Designing a minibinder for a putative bacterial Hsp90 ATPase activator family protein

Target sequence: MKIVIEMEVKAPLGVVWDAWVAPEDIVQWNFAVDEWCCPRAELDFQVGGKFNYRMEAKDASAGFDFEGEFTEISPFKLIRYRLGDDREVEIRFMEVENGIKVVETFVAEDENSAEQQRQGWLGILKNFKKHVESKCNVQ

Starting binder sequence: SPRGRQLIWSIYMGLAVEDITPEGLLANIDRKEEIVRTDPEFTPAERRVAWAIIPLLYKKVERLEREAAQ

Co-folded model of the target and the binder:
């Protein structure tokens, strides 16, 4: 089963794309809740390249690495990557009237409800939208 | 293991769940604790990480309970 989330980002395509793949941007948006942070992002942005995003609680109580491997890249249109358990994630970037629709599709896990999984991934995507739109000052 | 790492990510993402009651979140935590306790695919290191995140979910329950009481 696949879960689809989407968010419209009011910014130019190049800004949206760059913010998704630049380590200096990723560390500013890649966390599910404000009590956590992403203090380090490393990626080899090419097909077959790997990424590692460090996730830490701000109070230092917990931390772990989020890792994967890029499987398809179509510049300014599509990114696919695979997690360690071979579940795929796909991100599409589509121009719409007032910005860029970012559509993220991922394979559901069996251990949580689809809605819980959707809410968690959507939380990060909301942070991405907030980060990018604040950079563009497009209010 | 790949499954253990995915379960850690899933437990972490529980921190971001919205529009849930304190009771609903407690039930979700109970399921996650059982998985962390019993799933043979967890390495000891992965289990330690999972157990470090679980208390943060309980803190979220406490916050939701306080908000509901206001």
């Amino acid at each position: 089963m696949k879960i689809v989330i989407e968010m419209e980002v009011k910014a130019p395509l190049g800004v949206v794309w760059d913010a998704w793949v630049a380590p200096e941007d990723i560390v500013q948006w890649n966390f599910a809740v404000d009590e956590w942070c992403c203090p380090r992002a490393e990626l080899d942005f090419q097909v077959g390249g790997k990424f590692n995003y460090r996730m830490e609680a701000k109070d230092a109580s917990a931390g772990f690495d989020f890792e994967g491997e890029f499987t398809e890249i179509s510049p300014f249109k599509l990114i696919r990557y695979r997690l360690g358990d071979d579940r795929e994630v796909e991100i599409r970037f589509m121009e719409v009237e007032n910005g860029i629709k970012v559509v993220e599709t991922f394979v559901a896990e069996d251990e949580n409800s689809a809605e819980q999984q959707r809410q968690g991934w959507l939380g990060i995507l909301k942070n991405f939208k907030k980060h990018v739109e604040s950079k563009c000052n497009v209010q | 293991s790949p499954r253990g790492r995915q379960l850690i990510w899933s437990i972490y993402m529980g921190l971001a769940v919205e529009d849930i009651t304190p009771e609903g979140l407690l039930a979700n935590i109970d399921r996650k604790e059982e998985i962390v306790r019993t799933d043979p695919e967890f390495t000891p290191a992965e289990r330690r990480v999972a157990w470090a995140i679980i208390p943060l979910l309980y803190k979220k329950v406490e916050r939701l309970e306080r908000e509901a009481a206001q």

All structures and outcomes described here are computed predictions, and none has been checked by experiment.

Round 1. What happens when the binder takes two mutations, serine 10 to alanine and methionine 13 to serine?

Prediction: The variant underperforms the starting design in silico, so the start remains the parent, the best design so far. In the parent, Ser10 hydrogen-bonds to target Glu109 and Asn112, while Met13 rests against target Gly120, Trp121 and Ile124. The variant cannot be placed reliably on the target, and losing either the hydroxyl or the long nonpolar chain could be responsible.

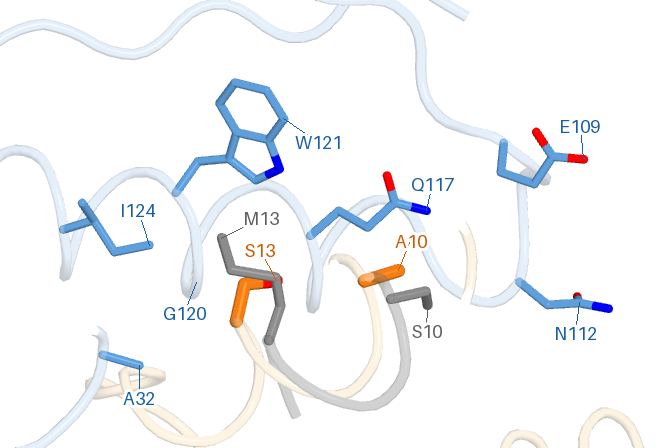
Serine 10 to alanine and methionine 13 to serine, with old side chains gray, new ones orange, and target residues including Glu109, Asn112 and Trp121 blue. The close-ups each come from a single predicted structure, whose polar contacts are dashed; a bond that most other predictions lack is treated as absent in the text.

Round 2. How does the binder fare with tryptophan 9 to serine and alanine 16 to phenylalanine?

Prediction: It underperforms by a wide margin in silico. The parent's Trp9 lies against target Phe64, Phe66, Trp121 and Ile124, and its Ala16 touches target Ala32. No dependable complex emerges for the variant. Stripping a large ring from a hydrophobic patch may be costly, as may crowding the space around position 16.

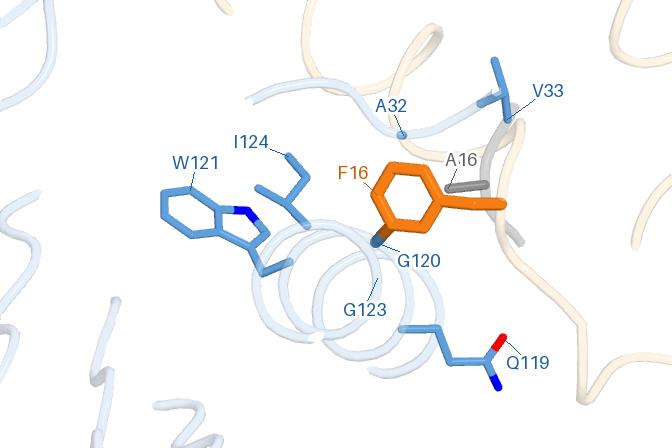
Alanine 16 to phenylalanine, with target Ala32, Val33 and Ile124.

Round 3. What does isoleucine 11 to leucine do?

Prediction: This variant outperforms the parent in silico, and Leu11 is carried forward. Neither residue at this first-helix position keeps steady contact with the target. Elsewhere, binder Gln6 gains a hydrogen bond to target Asp85 and binder Ser10 a backbone hydrogen bond to target Asn112, while binder Met13 loses target Ile124. The effect may be indirect, and the contacts do not clearly explain it.

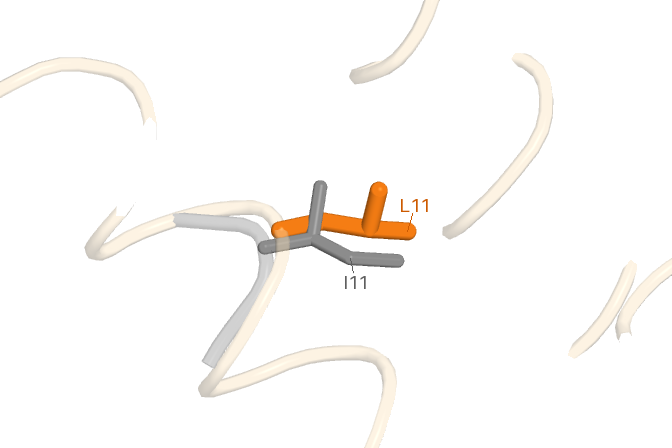
Isoleucine 11 to leucine, with no target residue near enough to draw.

Round 4. What follows from leucine 7 to phenylalanine with tyrosine 12 to phenylalanine?

Prediction: In silico, the pair greatly underperforms. The parent's Leu7 touches target Glu111. Its Tyr12 sits among target Ala32, Trp36, Met55 and Phe64 and hydrogen-bonds to the Ala32 backbone. Phenylalanine adds bulk at 7 and removes the hydroxyl at 12, but with no trustworthy arrangement for the variant, neither can be singled out.

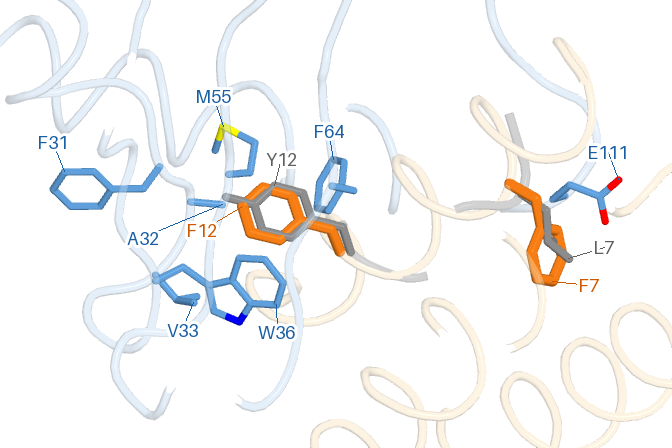
Leucine 7 and tyrosine 12 each to phenylalanine, with target Ala32, Trp36 and Glu111.

Round 5. What about tyrosine 12 to isoleucine alone?

Prediction: The mutant underperforms heavily in silico, and its position on the target is uncertain. Isoleucine is hydrophobic, but it probably cannot replace a flat ring against target Trp36 and Phe64, and its side chain cannot hydrogen-bond to the target's Ala32 backbone.

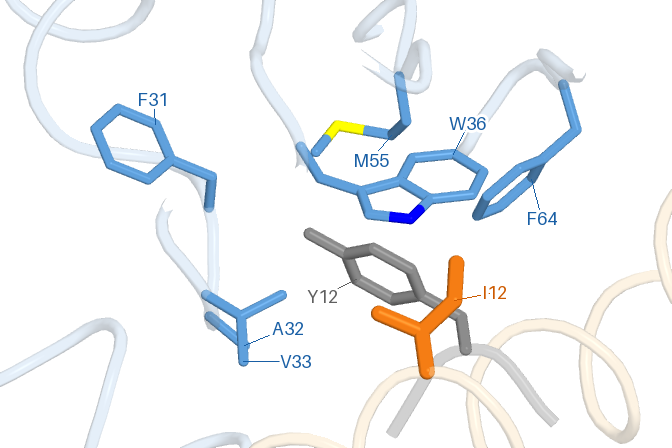
Tyrosine 12 to isoleucine, with target Ala32, Trp36, Met55 and Phe64.

Round 6. How does serine 10 to leucine compare with the parent?

Prediction: Leu10 outperforms serine in silico and joins the parent. Ser10 makes a backbone hydrogen bond to target Asn112, whereas leucine lies against target Ser113 and Gln117. Binder Met13 also reaches Gln117, though binder Arg3 loses its salt bridge to target Glu111. The larger side chain may help by covering more of this surface, polar as it is.

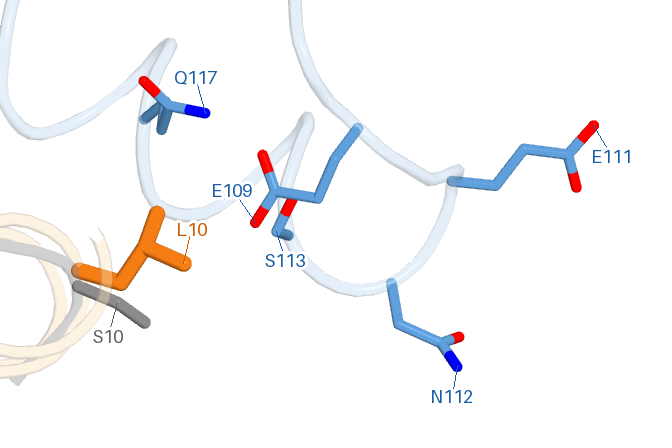
Serine 10 to leucine, with target Asn112, Ser113 and Gln117.

Round 7. Does leucine 10 to isoleucine make a difference?

Prediction: The two run about level in silico, so leucine stays. Isoleucine keeps the contact with target Gln117 but not Ser113, and binder Gln6 loses a hydrogen bond to target Glu109. The exact branching at position 10 seems to matter little.

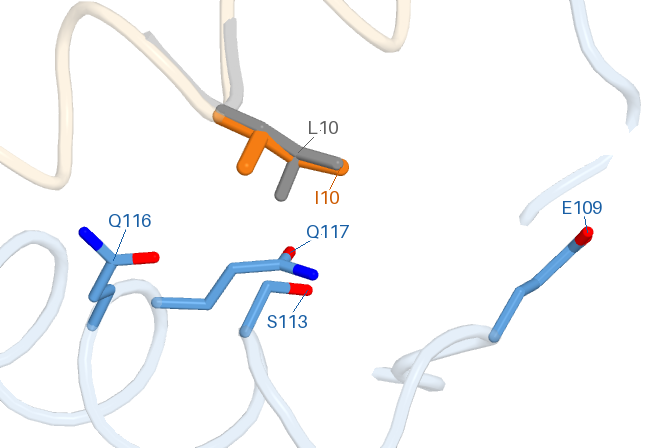
Leucine 10 to isoleucine, with target Glu109, Ser113 and Gln117.

Round 8. What is the effect of tyrosine 12 to lysine?

Prediction: Lysine underperforms severely in silico and yields no reliable complex. A flexible, charged side chain is probably a poor substitute for the ring that fits among target Ala32, Trp36, Met55 and Phe64, since burying a charge means giving up favorable interactions with water.

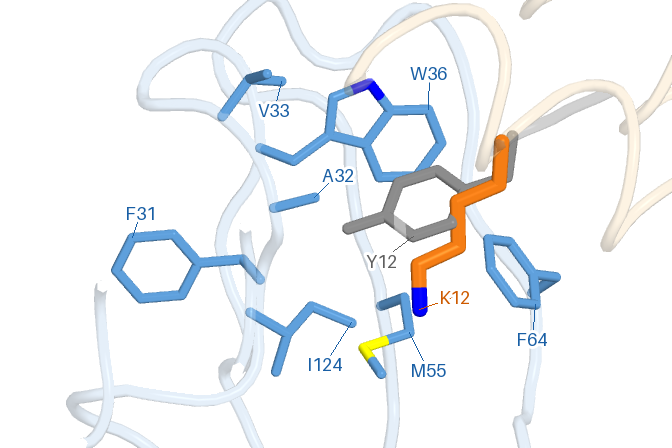
Tyrosine 12 to lysine, with target Trp36, Met55 and Phe64.

Round 9. What comes of proline 2 to alanine with leucine 11 to isoleucine?

Prediction: Together they underperform the parent in silico. At the start of the binder's first helix, Pro2 touches target Asp85, while Ala2 touches Gly84 instead. Position 11 still has no steady contact, and binder Val17 loses target Gln119. Undoing round 3 plausibly contributes, so the cost of alanine itself is unknown.

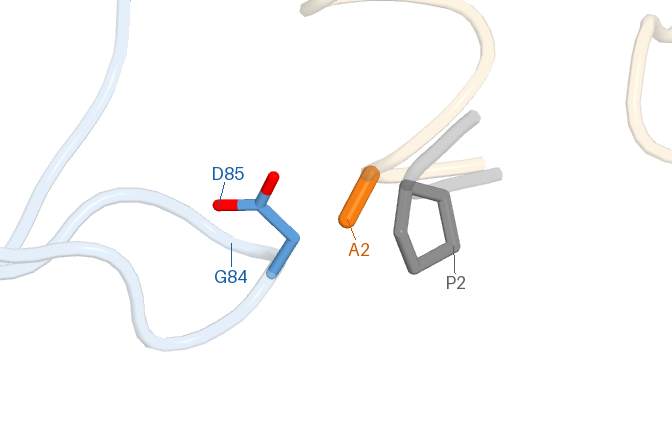
Proline 2 to alanine, with target Gly84 and Asp85.

Round 10. In the binder's third helix, what does leucine 56 to phenylalanine do?

Prediction: It roughly matches the parent in silico and is not kept. Both side chains meet target Trp36, and the ring also reaches target Ala57. There appears to be room here, but filling it brings no evident benefit.

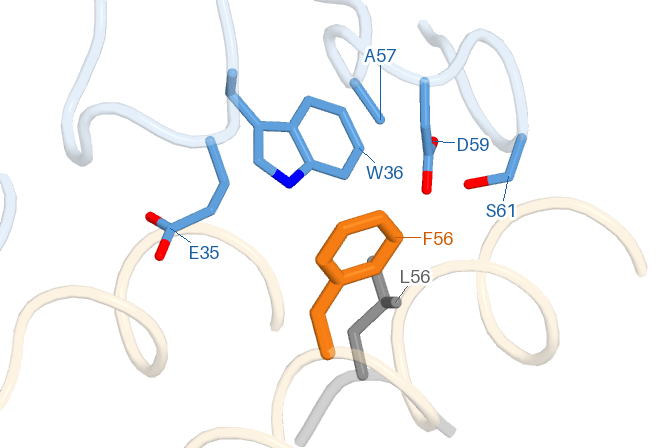
Leucine 56 to phenylalanine, with target Trp36 and Ala57.

Round 11. How do arginine 5 to alanine and glutamine 6 to arginine fare together?

Prediction: The pair outperforms the parent in silico, and both mutations are kept. Arg5 only grazes target Gly84, and Ala5 has no lasting contact. Gln6 hydrogen-bonds to target Glu109, whereas Arg6 forms a salt bridge with target Asp85; both lie against target Arg87. A positive charge likely suits these acidic neighbors, although the two mutations are not tested separately.

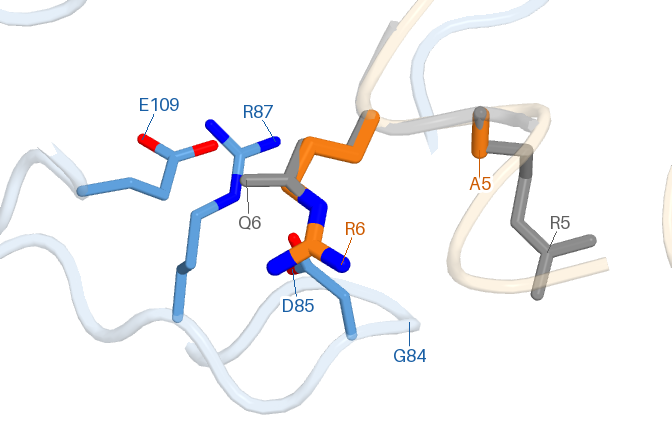
Arginine 5 to alanine and glutamine 6 to arginine, with target Asp85, Arg87 and Glu109.

Round 12. What happens with arginine 6 to phenylalanine?

Prediction: Phenylalanine underperforms arginine in silico. The ring contacts target Arg87 and Glu109 but cannot form the salt bridge to Asp85, and binder Met13 loses target Trp121. This suggests that bulk alone is not enough at position 6.

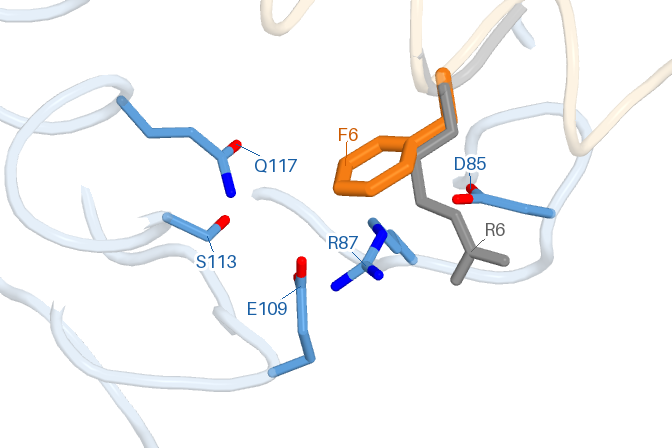
Arginine 6 to phenylalanine, with target Asp85, Arg87 and Glu109.

Round 13. What results from leucine 10 to serine with glycine 14 to leucine?

Prediction: In silico, this combination outperforms the parent and replaces it. Leu10 leans on target Gln117, while the restored Ser10 touches target Glu111 and makes a backbone hydrogen bond to Asn112. Gly14 scarcely reaches target Gln116, but Leu14 settles against Asn112. Binder Arg6 also gains a salt bridge to Glu111.

Leucine favors a helix more than glycine does and offers more surface. Given round 6, Leu14 may outweigh the loss of Leu10 or change what suits position 10, but no variant isolates it.

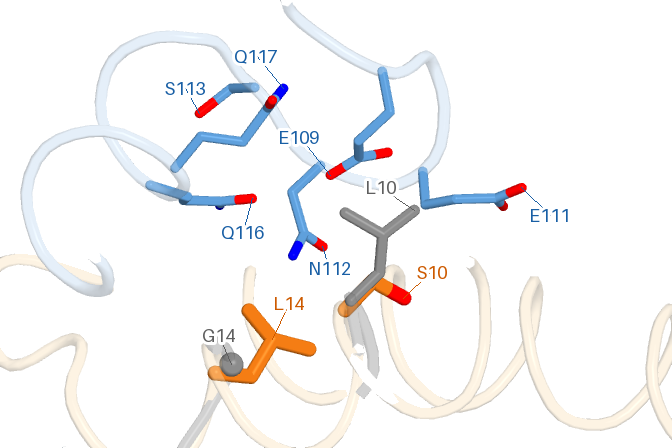
Leucine 10 to serine and glycine 14 to leucine, with target Glu111, Asn112, Gln116 and Gln117.

Round 14. What about leucine 7 to isoleucine with leucine 15 to phenylalanine?

Prediction: Performance in silico is about unchanged, and the parent stands. Position 7 still touches target Glu111, and position 15 still covers target Val33 and Trp36, although binder Leu14, Ala16 and Val17 lose some contact. Both replacements remain sizeable and nonpolar, which may explain the tolerance.

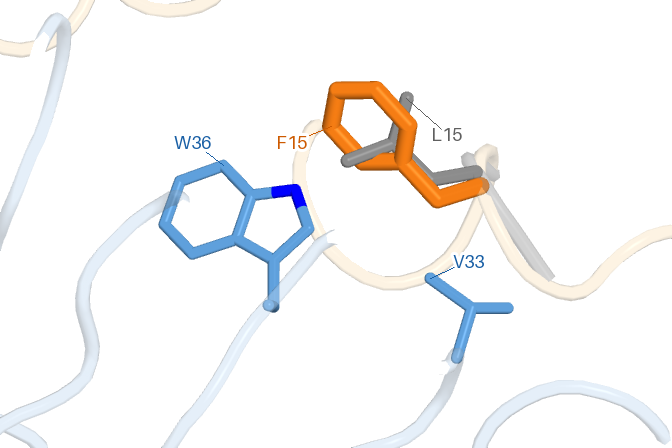
Leucine 15 to phenylalanine, with target Val33 and Trp36.

Round 15. How does the binder respond to arginine 6 to tyrosine and leucine 15 to valine?

Prediction: It falls far behind, underperforming the parent in silico. Tyr6 stays among the same target residues and hydrogen-bonds to the target's Asp110 backbone, but the salt bridges to Asp85 and Glu111 are gone. The shorter Val15 only brushes target Val33 and Trp36. Lost charge pairing and looser hydrophobic packing may both contribute.

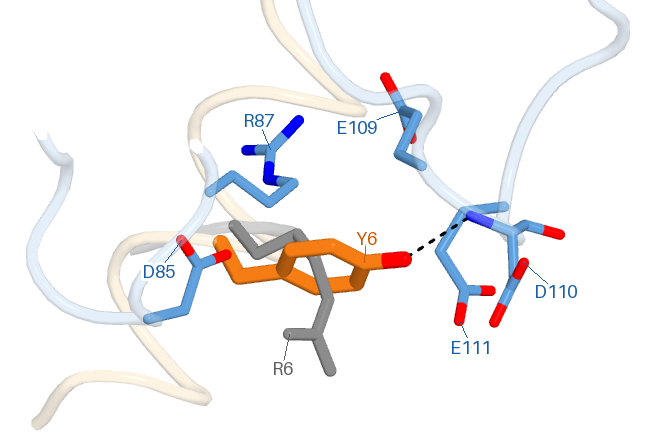
Arginine 6 to tyrosine, with target Asp85, Asp110 and Glu111.

Round 16. In the loop after the binder's first helix, what do valine 17 to asparagine and aspartate 19 to histidine do?

Prediction: The altered loop underperforms in silico. Val17 contacts target Gln116 and Gln119, while Asn17 keeps only Gln116. His19 touches Gln119, but the backbone hydrogen bonds to that residue from binder positions 18 and 19 disappear. The loop may no longer sit as well against this target helix.

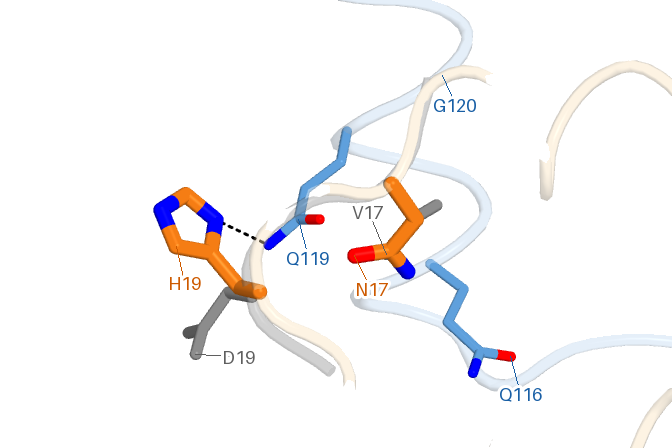
Valine 17 to asparagine and aspartate 19 to histidine, with target Gln116, Gln119 and Gly120.

Round 17. What does tyrosine 12 to phenylalanine do on its own?

Prediction: The variant underperforms in silico, so Tyr12 stays. Phe12 retains the ring contacts with target Ala32, Trp36, Met55 and Phe64 and adds Phe31, but loses the hydrogen bond to the Ala32 backbone. The hydroxyl therefore seems to matter. The steeper drop in round 4 could reflect Phe7 or the different parent.

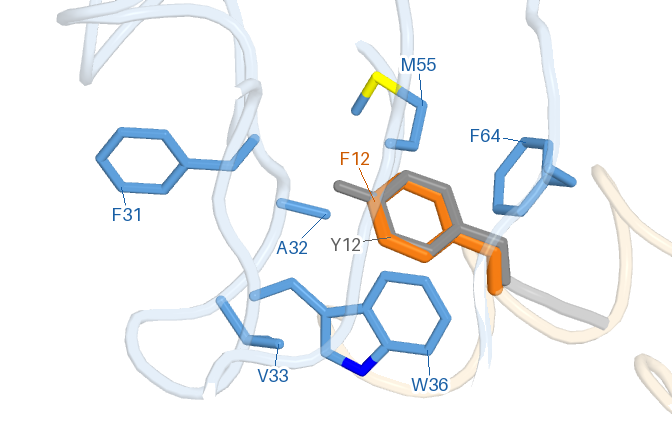
Tyrosine 12 to phenylalanine, with target Phe31, Ala32, Trp36 and Phe64.

The best design overall comes from round 13. It far outperforms the start in silico, and its interface is predicted with confidence. It carries arginine 5 to alanine, glutamine 6 to arginine, isoleucine 11 to leucine and glycine 14 to leucine, with position 10 back at serine.

Final binder sequence: SPRGARLIWSLYMLLAVEDITPEGLLANIDRKEEIVRTDPEFTPAERRVAWAIIPLLYKKVERLEREAAQ

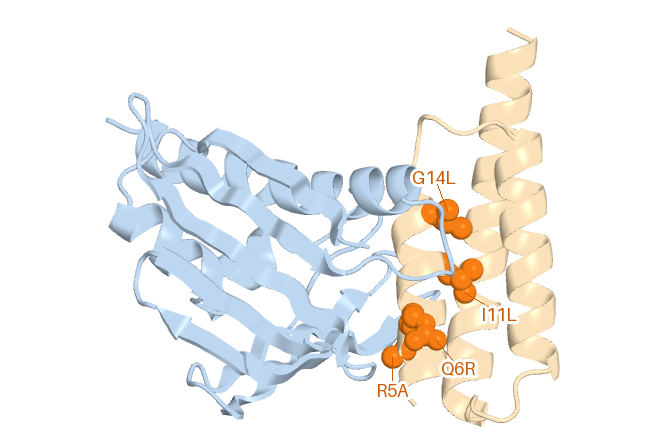
The whole final complex, with the target pale blue, the binder pale orange, and side chains that differ from the start as orange spheres.

The predictions favor a binder whose first helix lays large side chains on the target's hydrophobic surface. The clearest preference is tyrosine at 12, with its ring against target Trp36, Met55 and Phe64 and its hydroxyl bonded to the Ala32 backbone. Around it, binder Trp9 meets target Phe64, Phe66, Trp121 and Ile124, binder Met13 meets Gly120 and Trp121, and leucine or phenylalanine at 15 covers Val33 and Trp36. Support for those three positions comes only from paired mutations.

At the polar edge, the predictions favor arginine at 6, facing target Asp85 and Glu111, and binder Ser10 with Leu14 beside target Asn112. When position 14 is glycine, leucine or isoleucine suits position 10. They also favor leucine at 11, despite its lack of steady contact, and a loop that keeps Val17 and its backbone hydrogen bonds to target Gln119. Extra bulk at 56 offers no predicted gain. The changes to avoid, on this computed evidence, are replacing Tyr12, trading Arg6 for an uncharged ring and, less certainly, shrinking the side chains at 9, 13 or 15.